# Mutating a minibinder against acylphosphatase

Target, acylphosphatase: MKSCVHVIITGRVQGVWFRASTKQKAKQLKLDGWVRNNPDGNVEAVFEGDESLIKEMLKWCHSGPPLAKVTNVEVNYEEPSNGFDGFFIK

Starting minibinder: GLPIIDSDKLTDKEKAFVMALVYFYARKKSGKKKELYNISFKDAKKVMPKMSDHEVEDGIQFGFREYLQ

Co-folded model of the target and the binder:
């Protein structure tokens, strides 16, 4: 089943290679979408693809890369757009 | 000059160490605070040419947060 999630990741999550690690993991899980650093210090991402693989992606987001300290992962399910072709850092 | 390092073979902790060295070296070369970011970016790209611009931005932000005084 195809799903789309919008994610806000809070904590010590910028300046720790979160975006690069997210892209790598999303590509491994065959997910499309994007990730970016927000001006407020959070990391924002969209993942679109198979729901079971999105659940694995979200599990990874709660830890992130080794130097990250994730304190919250806010998840909002959205309608799949089918408008993504690959996974990109914005 | 600075060495050329294959960042694909480094862990995040090793990249952090290299970025700290790049930052301190750039700090010794810069005469003014506003030049420090640009020098750090250019030196990081020279030392670890496989790092993307976003990865270098993270490394500089890491250096600023952990070692700025």
């Amino acid at each position: 089943m195809k799903s789309c999630v919008h994610v806000i990741i809070t904590g010590r999550v910028q300046g720790v290679w979160f975006r690069a690690s997210t892209k790598q993991k999303a590509k491994q899980l065959k997910l499309d979408g994007w990730v970016r650093n927000n001006p407020d210090g959070n990391v924002e991402a969209v993942f679109e693809g198979d729901e079971s693989l999105i659940k694995e992606m979200l599990k990874w987001c709660h830890s992130g890369p080794p130097l990250a300290k994730v304190t919250n992962v806010e998840v909002n399910y959205e309608e799949p757009s089918n408008g993504f072709d690959g996974f990109f850092i914005k | 000059g600075l060495p050329i390092i294959d960042s694909d073979k480094l862990t995040d902790k090793e990249k952090a160490f290299v970025m700290a060295l790049v930052y301190f070296y750039a700090r010794k070369k810069s005469g003014k605070k506003k030049e420090l970011y640009n020098i750090s970016f250019k030196d990081a790209k020279k030392v670890m040419p496989k790092m993307s611009d976003h990865e270098v931005e993270d490394g500089i932000q890491f250096g600023f947060r952990e070692y700025l005084q």

All structures here, like every gain, loss or lack of change, were computed rather than measured.

## 1. Positions 19, 54 and 66

The starting binder, the first template, received three mutations: methionine 19 to proline, histidine 54 to tyrosine and glutamate 66 to serine. Met19 had grazed target Trp17, His54 had lain against target Arg19 and Ile89, and Glu66 had formed a salt bridge with target Arg12.

The variant greatly underperformed in silico. Pro19 met target Val16 and Trp17, and Tyr54 kept a backbone hydrogen bond to target Arg19, but the salt bridge vanished and the binder shifted, losing other contacts with Trp17. Proline may have distorted helix 1.

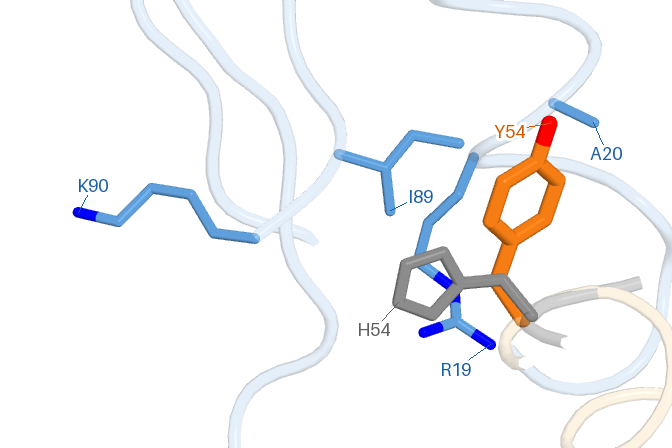
Histidine 54 to tyrosine, with the old side chain gray, the new one orange, and target Arg19, Ala20, Ile89 and Lys90 blue. In every panel, a dashed line is a polar contact in that particular model; the text follows the consensus of the predictions, so the two can differ.

## 2. Positions 12 and 40

This variant changed aspartate 12 to valine and serine 40 to isoleucine. Asp12, in helix 1, had touched target Trp17 and Leu67; Ser40, in helix 2, had no stable target contact.

The predicted effect was strongly negative. No reliable binding arrangement emerged, so contacts could not show which mutation mattered.

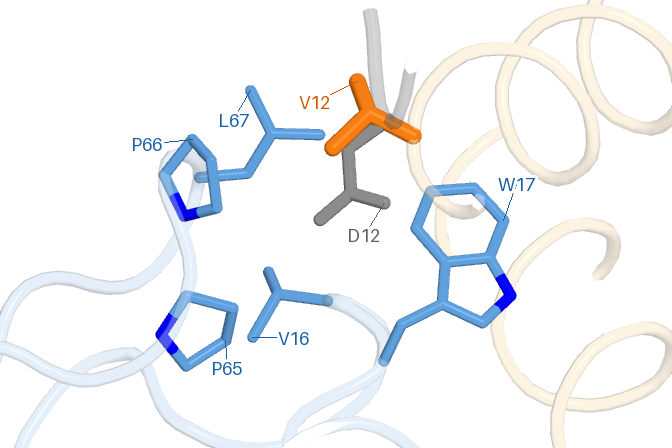
Aspartate 12 to valine, overlaid on the template's pose near target Trp17, Pro66 and Leu67.

## 3. Positions 19 and 55

Next came methionine 19 to tyrosine and glutamate 55 to phenylalanine. Met19 had brushed target Trp17, while Glu55, in helix 3, had made a backbone hydrogen bond to it and touched target Ala20.

The modelled interaction became far weaker, and the binder's placement was uncertain. The added rings may have crowded the tryptophan.

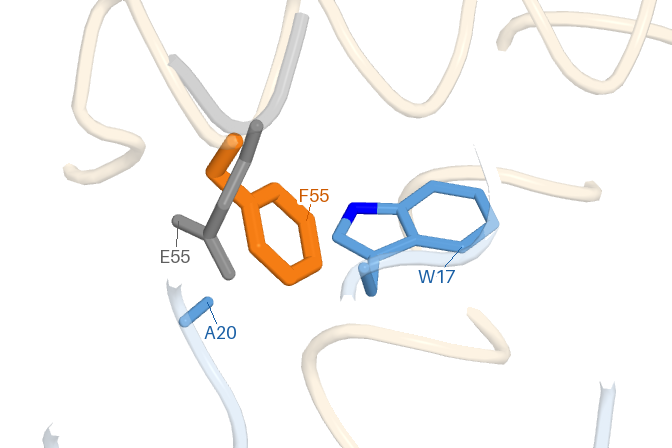
Glutamate 55 to phenylalanine beside target Trp17 and Ala20.

## 4. Positions 12, 58 and 62

The mutations were aspartate 12 to isoleucine, aspartate 58 to glutamine and phenylalanine 62 to valine. Asp12 had touched target Trp17 and Leu67, and Phe62 had skimmed target Gly15 and Leu67. Asp58 had hydrogen-bonded to the backbone of target Trp17 and paired with target Arg19.

Together they were predicted to impair binding severely, leaving no dependable complex. Neutral glutamine cannot form a salt bridge, which plausibly contributed.

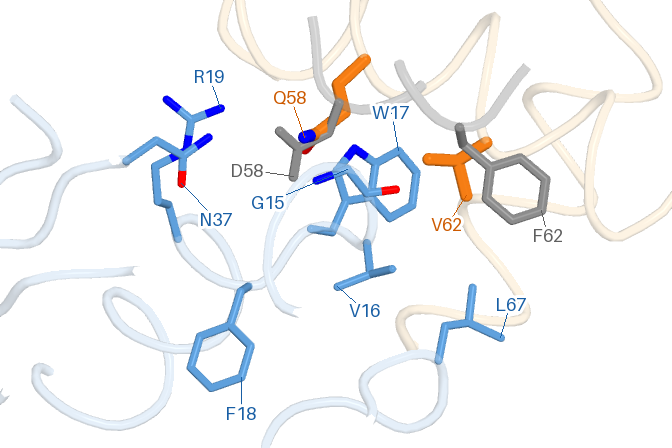
Aspartate 58 to glutamine and phenylalanine 62 to valine, with target Gly15, Trp17, Arg19 and Leu67.

## 5. Positions 12 and 55

Aspartate 12 to asparagine and glutamate 55 to arginine replaced acidic binder residues that had both contacted target Trp17.

This variant underperformed by a wide margin in silico and could not be placed reliably. The added positive charge may have been unfavorable near target Arg19.

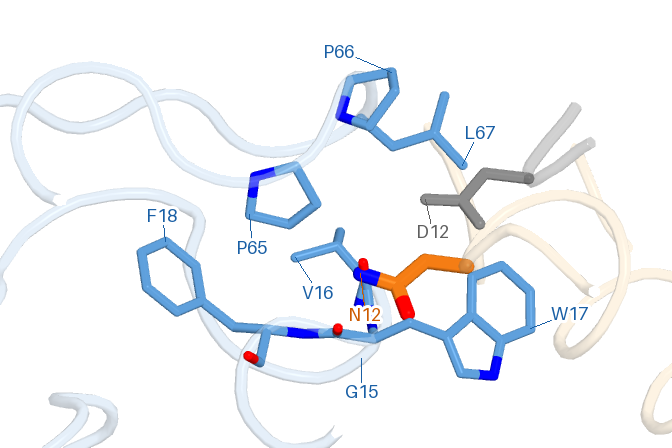
Aspartate 12 to asparagine, superimposed on the template's pose beside target Trp17 and Leu67.

## 6. Positions 12 and 61

Aspartate 12 to valine was paired with glutamine 61 to methionine. Asp12 had rested against target Trp17 and Leu67, and Gln61 against target Gln14 and Gly15.

The variant outperformed the template in silico and replaced it. Val12 kept the old contacts and added target Pro66, Met61 retained its neighbors, and binder Met19 settled against target Trp17. Valine probably suited this nonpolar patch better than a charged group, although neither mutation was tested alone. Its presence here cast suspicion on Ile40 in variant 2.

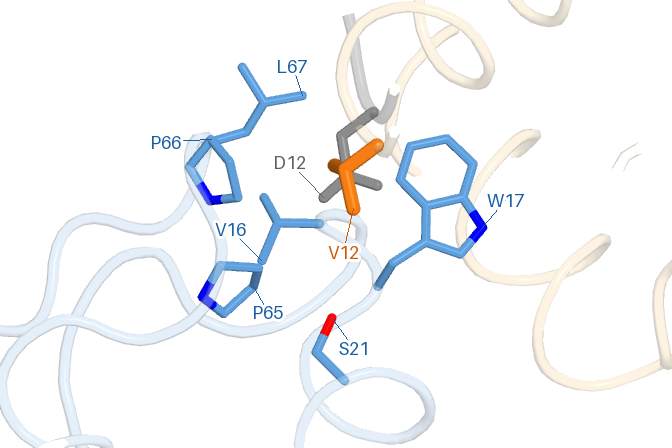
Aspartate 12 to valine among target Trp17, Pro66 and Leu67.

## 7. Positions 17 and 40

The template, now carrying Val12 and Met61, received phenylalanine 17 to arginine and serine 40 to isoleucine. Neither original residue had consistently touched the target.

The predicted effect was sharply negative, with no trustworthy complex. Ile40 had now accompanied two large losses, perhaps by disturbing the binder's own fold.

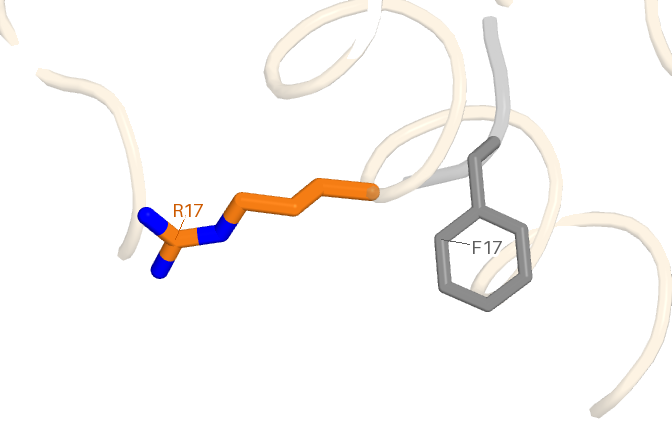
Phenylalanine 17 to arginine, overlaid on the template's pose, with no target residue near enough to draw.

## 8. Positions 15, 58 and 66

This variant combined lysine 15 to leucine, aspartate 58 to isoleucine and glutamate 66 to aspartate. Lys15 had lain against target Trp17; Asp58 and Glu66 had formed salt bridges with target Arg19 and Arg12, respectively.

The modelled interaction weakened drastically, and its geometry was unresolved. Isoleucine's side chain offers neither charge nor hydrogen bonding, making position 58 a likely contributor.

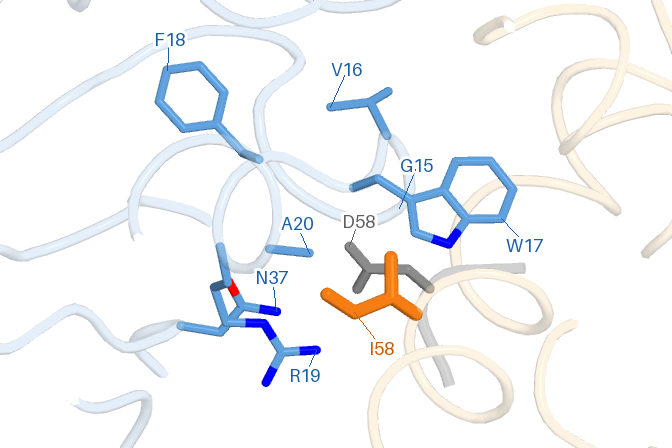
Aspartate 58 to isoleucine, laid onto the template's pose near target Gly15, Trp17 and Arg19.

## 9. Positions 16 and 65

Alanine 16 to leucine accompanied arginine 65 to threonine. Ala16 had touched target Trp17. Arg65 had hydrogen-bonded to the backbone of target Gln14 and Gly15, despite lying against the similarly charged target Arg12.

The pair was predicted to impair binding greatly, and no reliable arrangement emerged. Threonine was probably too short to reach that backbone, and leucine may have crowded the tryptophan.

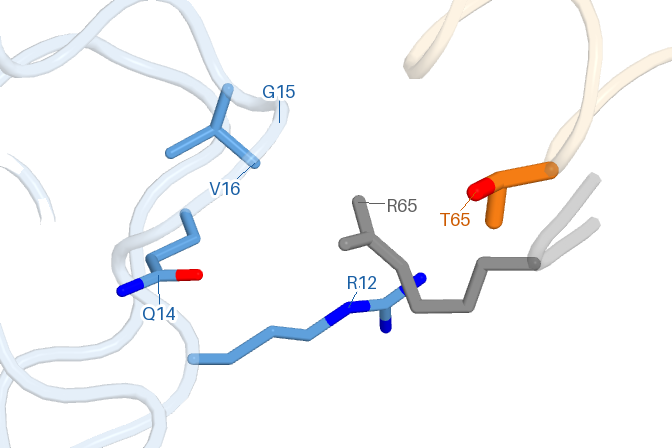
Arginine 65 to threonine, with target Arg12, Gln14 and Gly15.

## 10. Positions 62 and 65

The mutations were phenylalanine 62 to tyrosine and arginine 65 to asparagine. Phe62 had lightly touched target Gly15 and Leu67, while Arg65 had bonded to the target backbone at Gln14 and Gly15.

In silico, the variant underperformed heavily. Tyr62 pressed against target Trp17 and Leu67, but Asn65 made no lasting target contact. The lost hydrogen bonds apparently outweighed any benefit from extra packing or reduced charge repulsion.

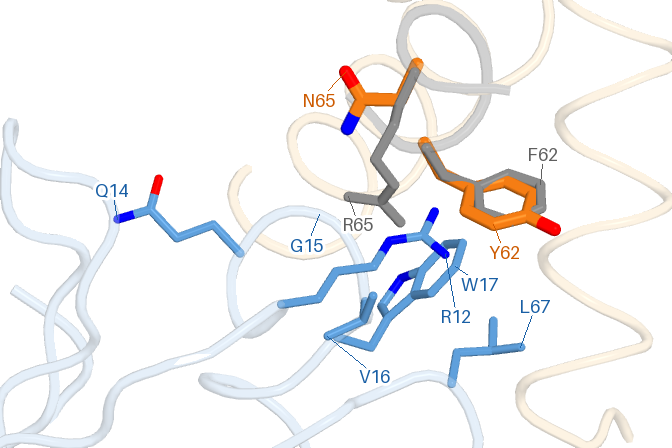
Phenylalanine 62 to tyrosine and arginine 65 to asparagine, with target Arg12, Gln14, Trp17 and Leu67.

## 11. Positions 55, 58 and 62

Helix 3 received glutamate 55 to glutamine, aspartate 58 to glutamate and phenylalanine 62 to glutamine. Both acids had contacted target Trp17, Asp58 had also paired with target Arg19, and Phe62 had grazed target Leu67.

A large negative effect was predicted, with the binder's position uncertain. Glu58 preserved the charge, but its extra length may have spoiled the geometry; either glutamine could also have been responsible.

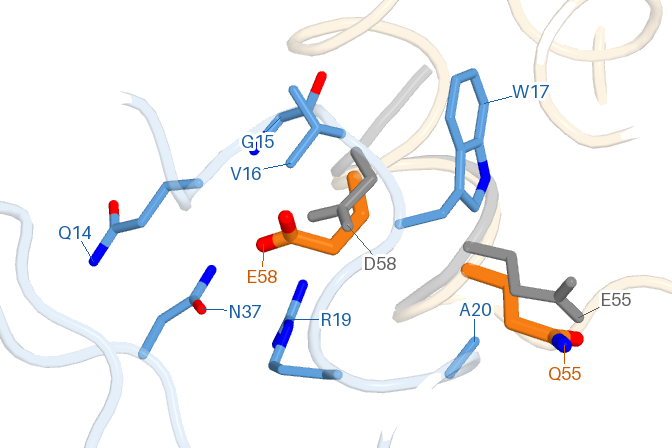
Aspartate 58 to glutamate and glutamate 55 to glutamine, overlaid on the template's pose near target Trp17 and Arg19.

## 12. Positions 54 and 62

Histidine 54 to isoleucine came with phenylalanine 62 to glutamine. His54 had touched target Ile89 and made a backbone hydrogen bond to target Arg19; Phe62 had skimmed target Gly15 and Leu67.

The modelled interaction grew much weaker. Both new residues kept those neighbors, but the hydrogen bond disappeared. Binder Met51 gained contact with target Trp17 as binder Lys15 lost it, and the salt bridge to target Arg12 broke. Packing seemingly could not replace the polar contacts.

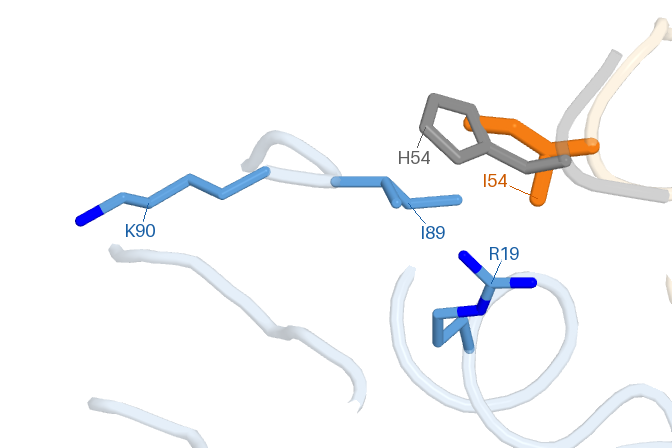
Histidine 54 to isoleucine beside target Arg19, Ile89 and Lys90.

## 13. Positions 16, 57 and 65

This variant changed alanine 16 to serine, glutamate 57 to leucine and arginine 65 to methionine. Ala16 had touched target Trp17, Glu57 had paired with target Arg19, and Arg65 had bonded to the target backbone at Gln14 and Gly15.

These mutations were predicted to impair binding severely and gave no dependable complex. Leucine and methionine cannot supply those polar interactions, a plausible cause.

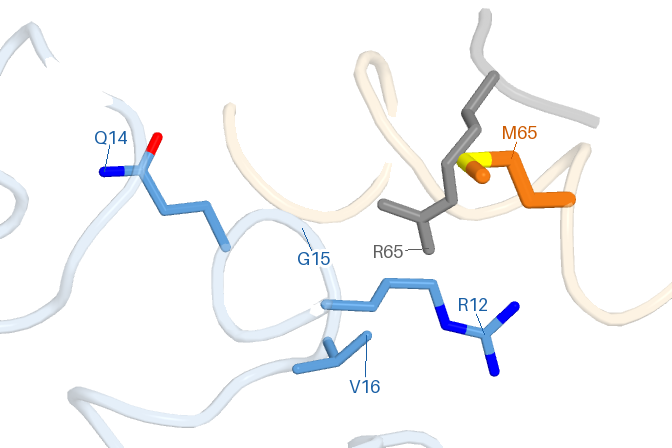
Arginine 65 to methionine, superimposed on the template's pose near target Arg12, Gln14 and Gly15.

## 14. Positions 15 and 16

Lysine 15 to isoleucine and alanine 16 to valine altered helix 1 neighbors that had both rested on target Trp17.

The variant greatly underperformed in silico. Both replacements still touched the tryptophan, and binder Phe62 gained contact with target Leu67, so the contacts did not explain the loss. Adjacent beta-branched residues may have destabilized the helix.

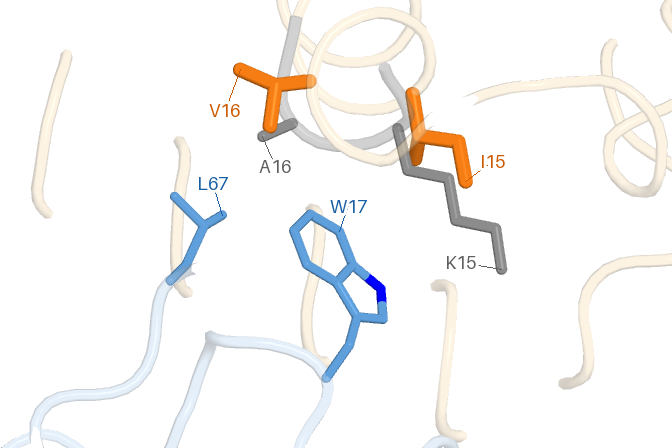
Alanine 16 to valine and lysine 15 to isoleucine, with target Trp17 and Leu67.

## 15. Positions 15, 51 and 59

Next were lysine 15 to aspartate, methionine 51 to leucine and glycine 59 to tryptophan. Lys15 had leaned on target Trp17, which the binder's loop residue Met51 and helix 3 residue Gly59 had only brushed.

The predicted effect was strongly negative, and the binder could not be positioned reliably. A tryptophan may not have fitted where glycine had been.

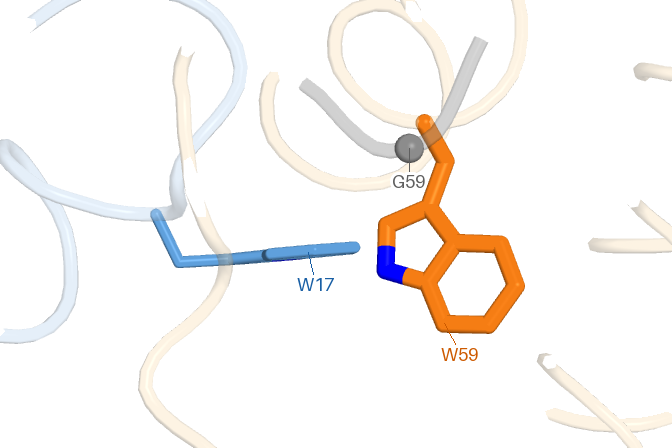
Glycine 59 to tryptophan, laid onto the template's pose beside target Trp17.

## 16. Positions 59 and 65

Glycine 59 to glutamine was combined with arginine 65 to alanine. Gly59 had grazed target Trp17, and Arg65 had bonded to the target backbone at Gln14 and Gly15.

The modelled interaction became far weaker, with no reliable structure for the complex. Lost hydrogen bonds, crowding at position 59, or both could account for this.

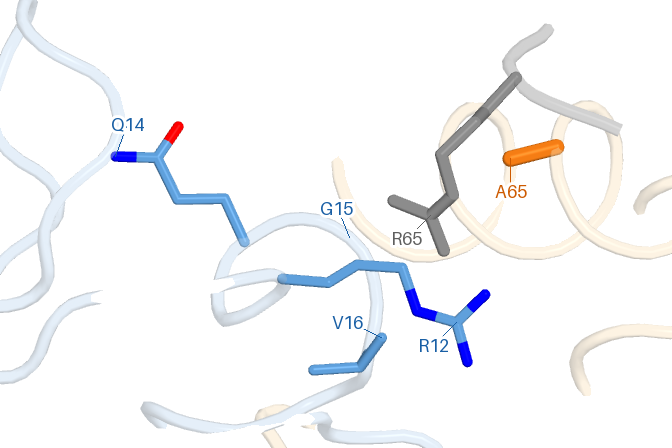
Arginine 65 to alanine, overlaid on the template's pose with target Arg12, Gln14 and Gly15.

## 17. Positions 55, 58 and 66

The mutations were glutamate 55 to methionine, aspartate 58 to asparagine and glutamate 66 to methionine. Glu55 had touched target Trp17 and Ala20, while Asp58 and Glu66 had paired with target Arg19 and Arg12.

The combination was predicted to impair binding greatly, leaving the arrangement uncertain. Neutral side chains probably complemented the target's arginines poorly.

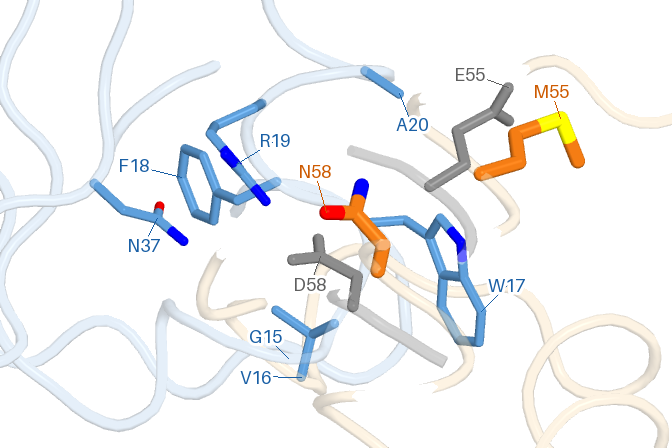
Aspartate 58 to asparagine and glutamate 55 to methionine, superimposed on the template's pose near target Trp17, Arg19 and Ala20.

## 18. Positions 13, 17 and 31

This variant changed lysine 13 to isoleucine, phenylalanine 17 to arginine and glycine 31 to serine. Lys13, in helix 1, had touched target Pro66; Phe17 and the loop residue Gly31 had no persistent target contact.

The predicted effect was positive, and all three mutations were kept. Ile13 contacted target Pro66 and Leu67, while Arg17 and Ser31 stayed off the interface. Binder Glu55 gained a hydrogen bond to target Trp17, and binder Phe62 settled against target Leu67. Isoleucine plausibly extended the nonpolar packing, though its effect was not isolated. Tolerance of Arg17 further implicated Ile40 in variant 7.

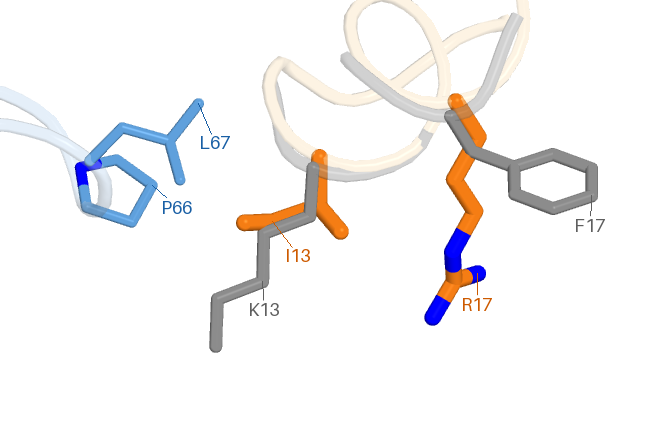
Lysine 13 to isoleucine and phenylalanine 17 to arginine, with target Pro66 and Leu67.

## What the predictions favor

Variant 18 was the best overall. Carrying Val12, Ile13, Arg17, Ser31 and Met61, it far outperformed the starting binder in silico, with a confidently predicted interface.

Final sequence: GLPIIDSDKLTVIEKARVMALVYFYARKKSSKKKELYNISFKDAKKVMPKMSDHEVEDGIMFGFREYLQ

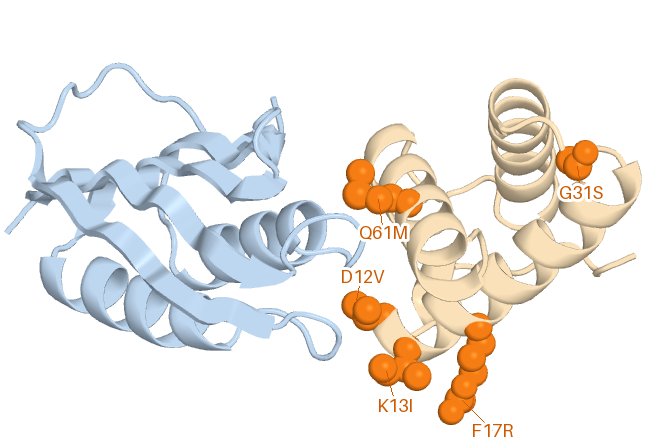
The final complex, with the target pale blue, the binder pale orange and side chains that differ from the start as orange spheres.

On binder helix 1, the predictions favored nonpolar side chains at positions 12 and 13, facing target Pro66 and Leu67. Target Trp17 was the center of the interface, surrounded by binder Val12, Lys15, Ala16 and Met19 from helix 1 and Glu55, Asp58 and Phe62 from helix 3.

Along helix 3, they favored keeping the polar partners: His54 and the acidic Glu57 and Asp58 for target Arg19, Glu66 for target Arg12, and the long hydrogen-bond donor Arg65 for the target backbone at Gln14 and Gly15. Methionine fitted beside that loop at binder position 61.

Disfavored variants removed these polar partners, enlarged binder Ala16 or Gly59, replaced Lys15 or Phe62, put proline or tyrosine at position 19, or placed isoleucine at position 40. Because mutations always came in combinations, each of these individual preferences remains an inference.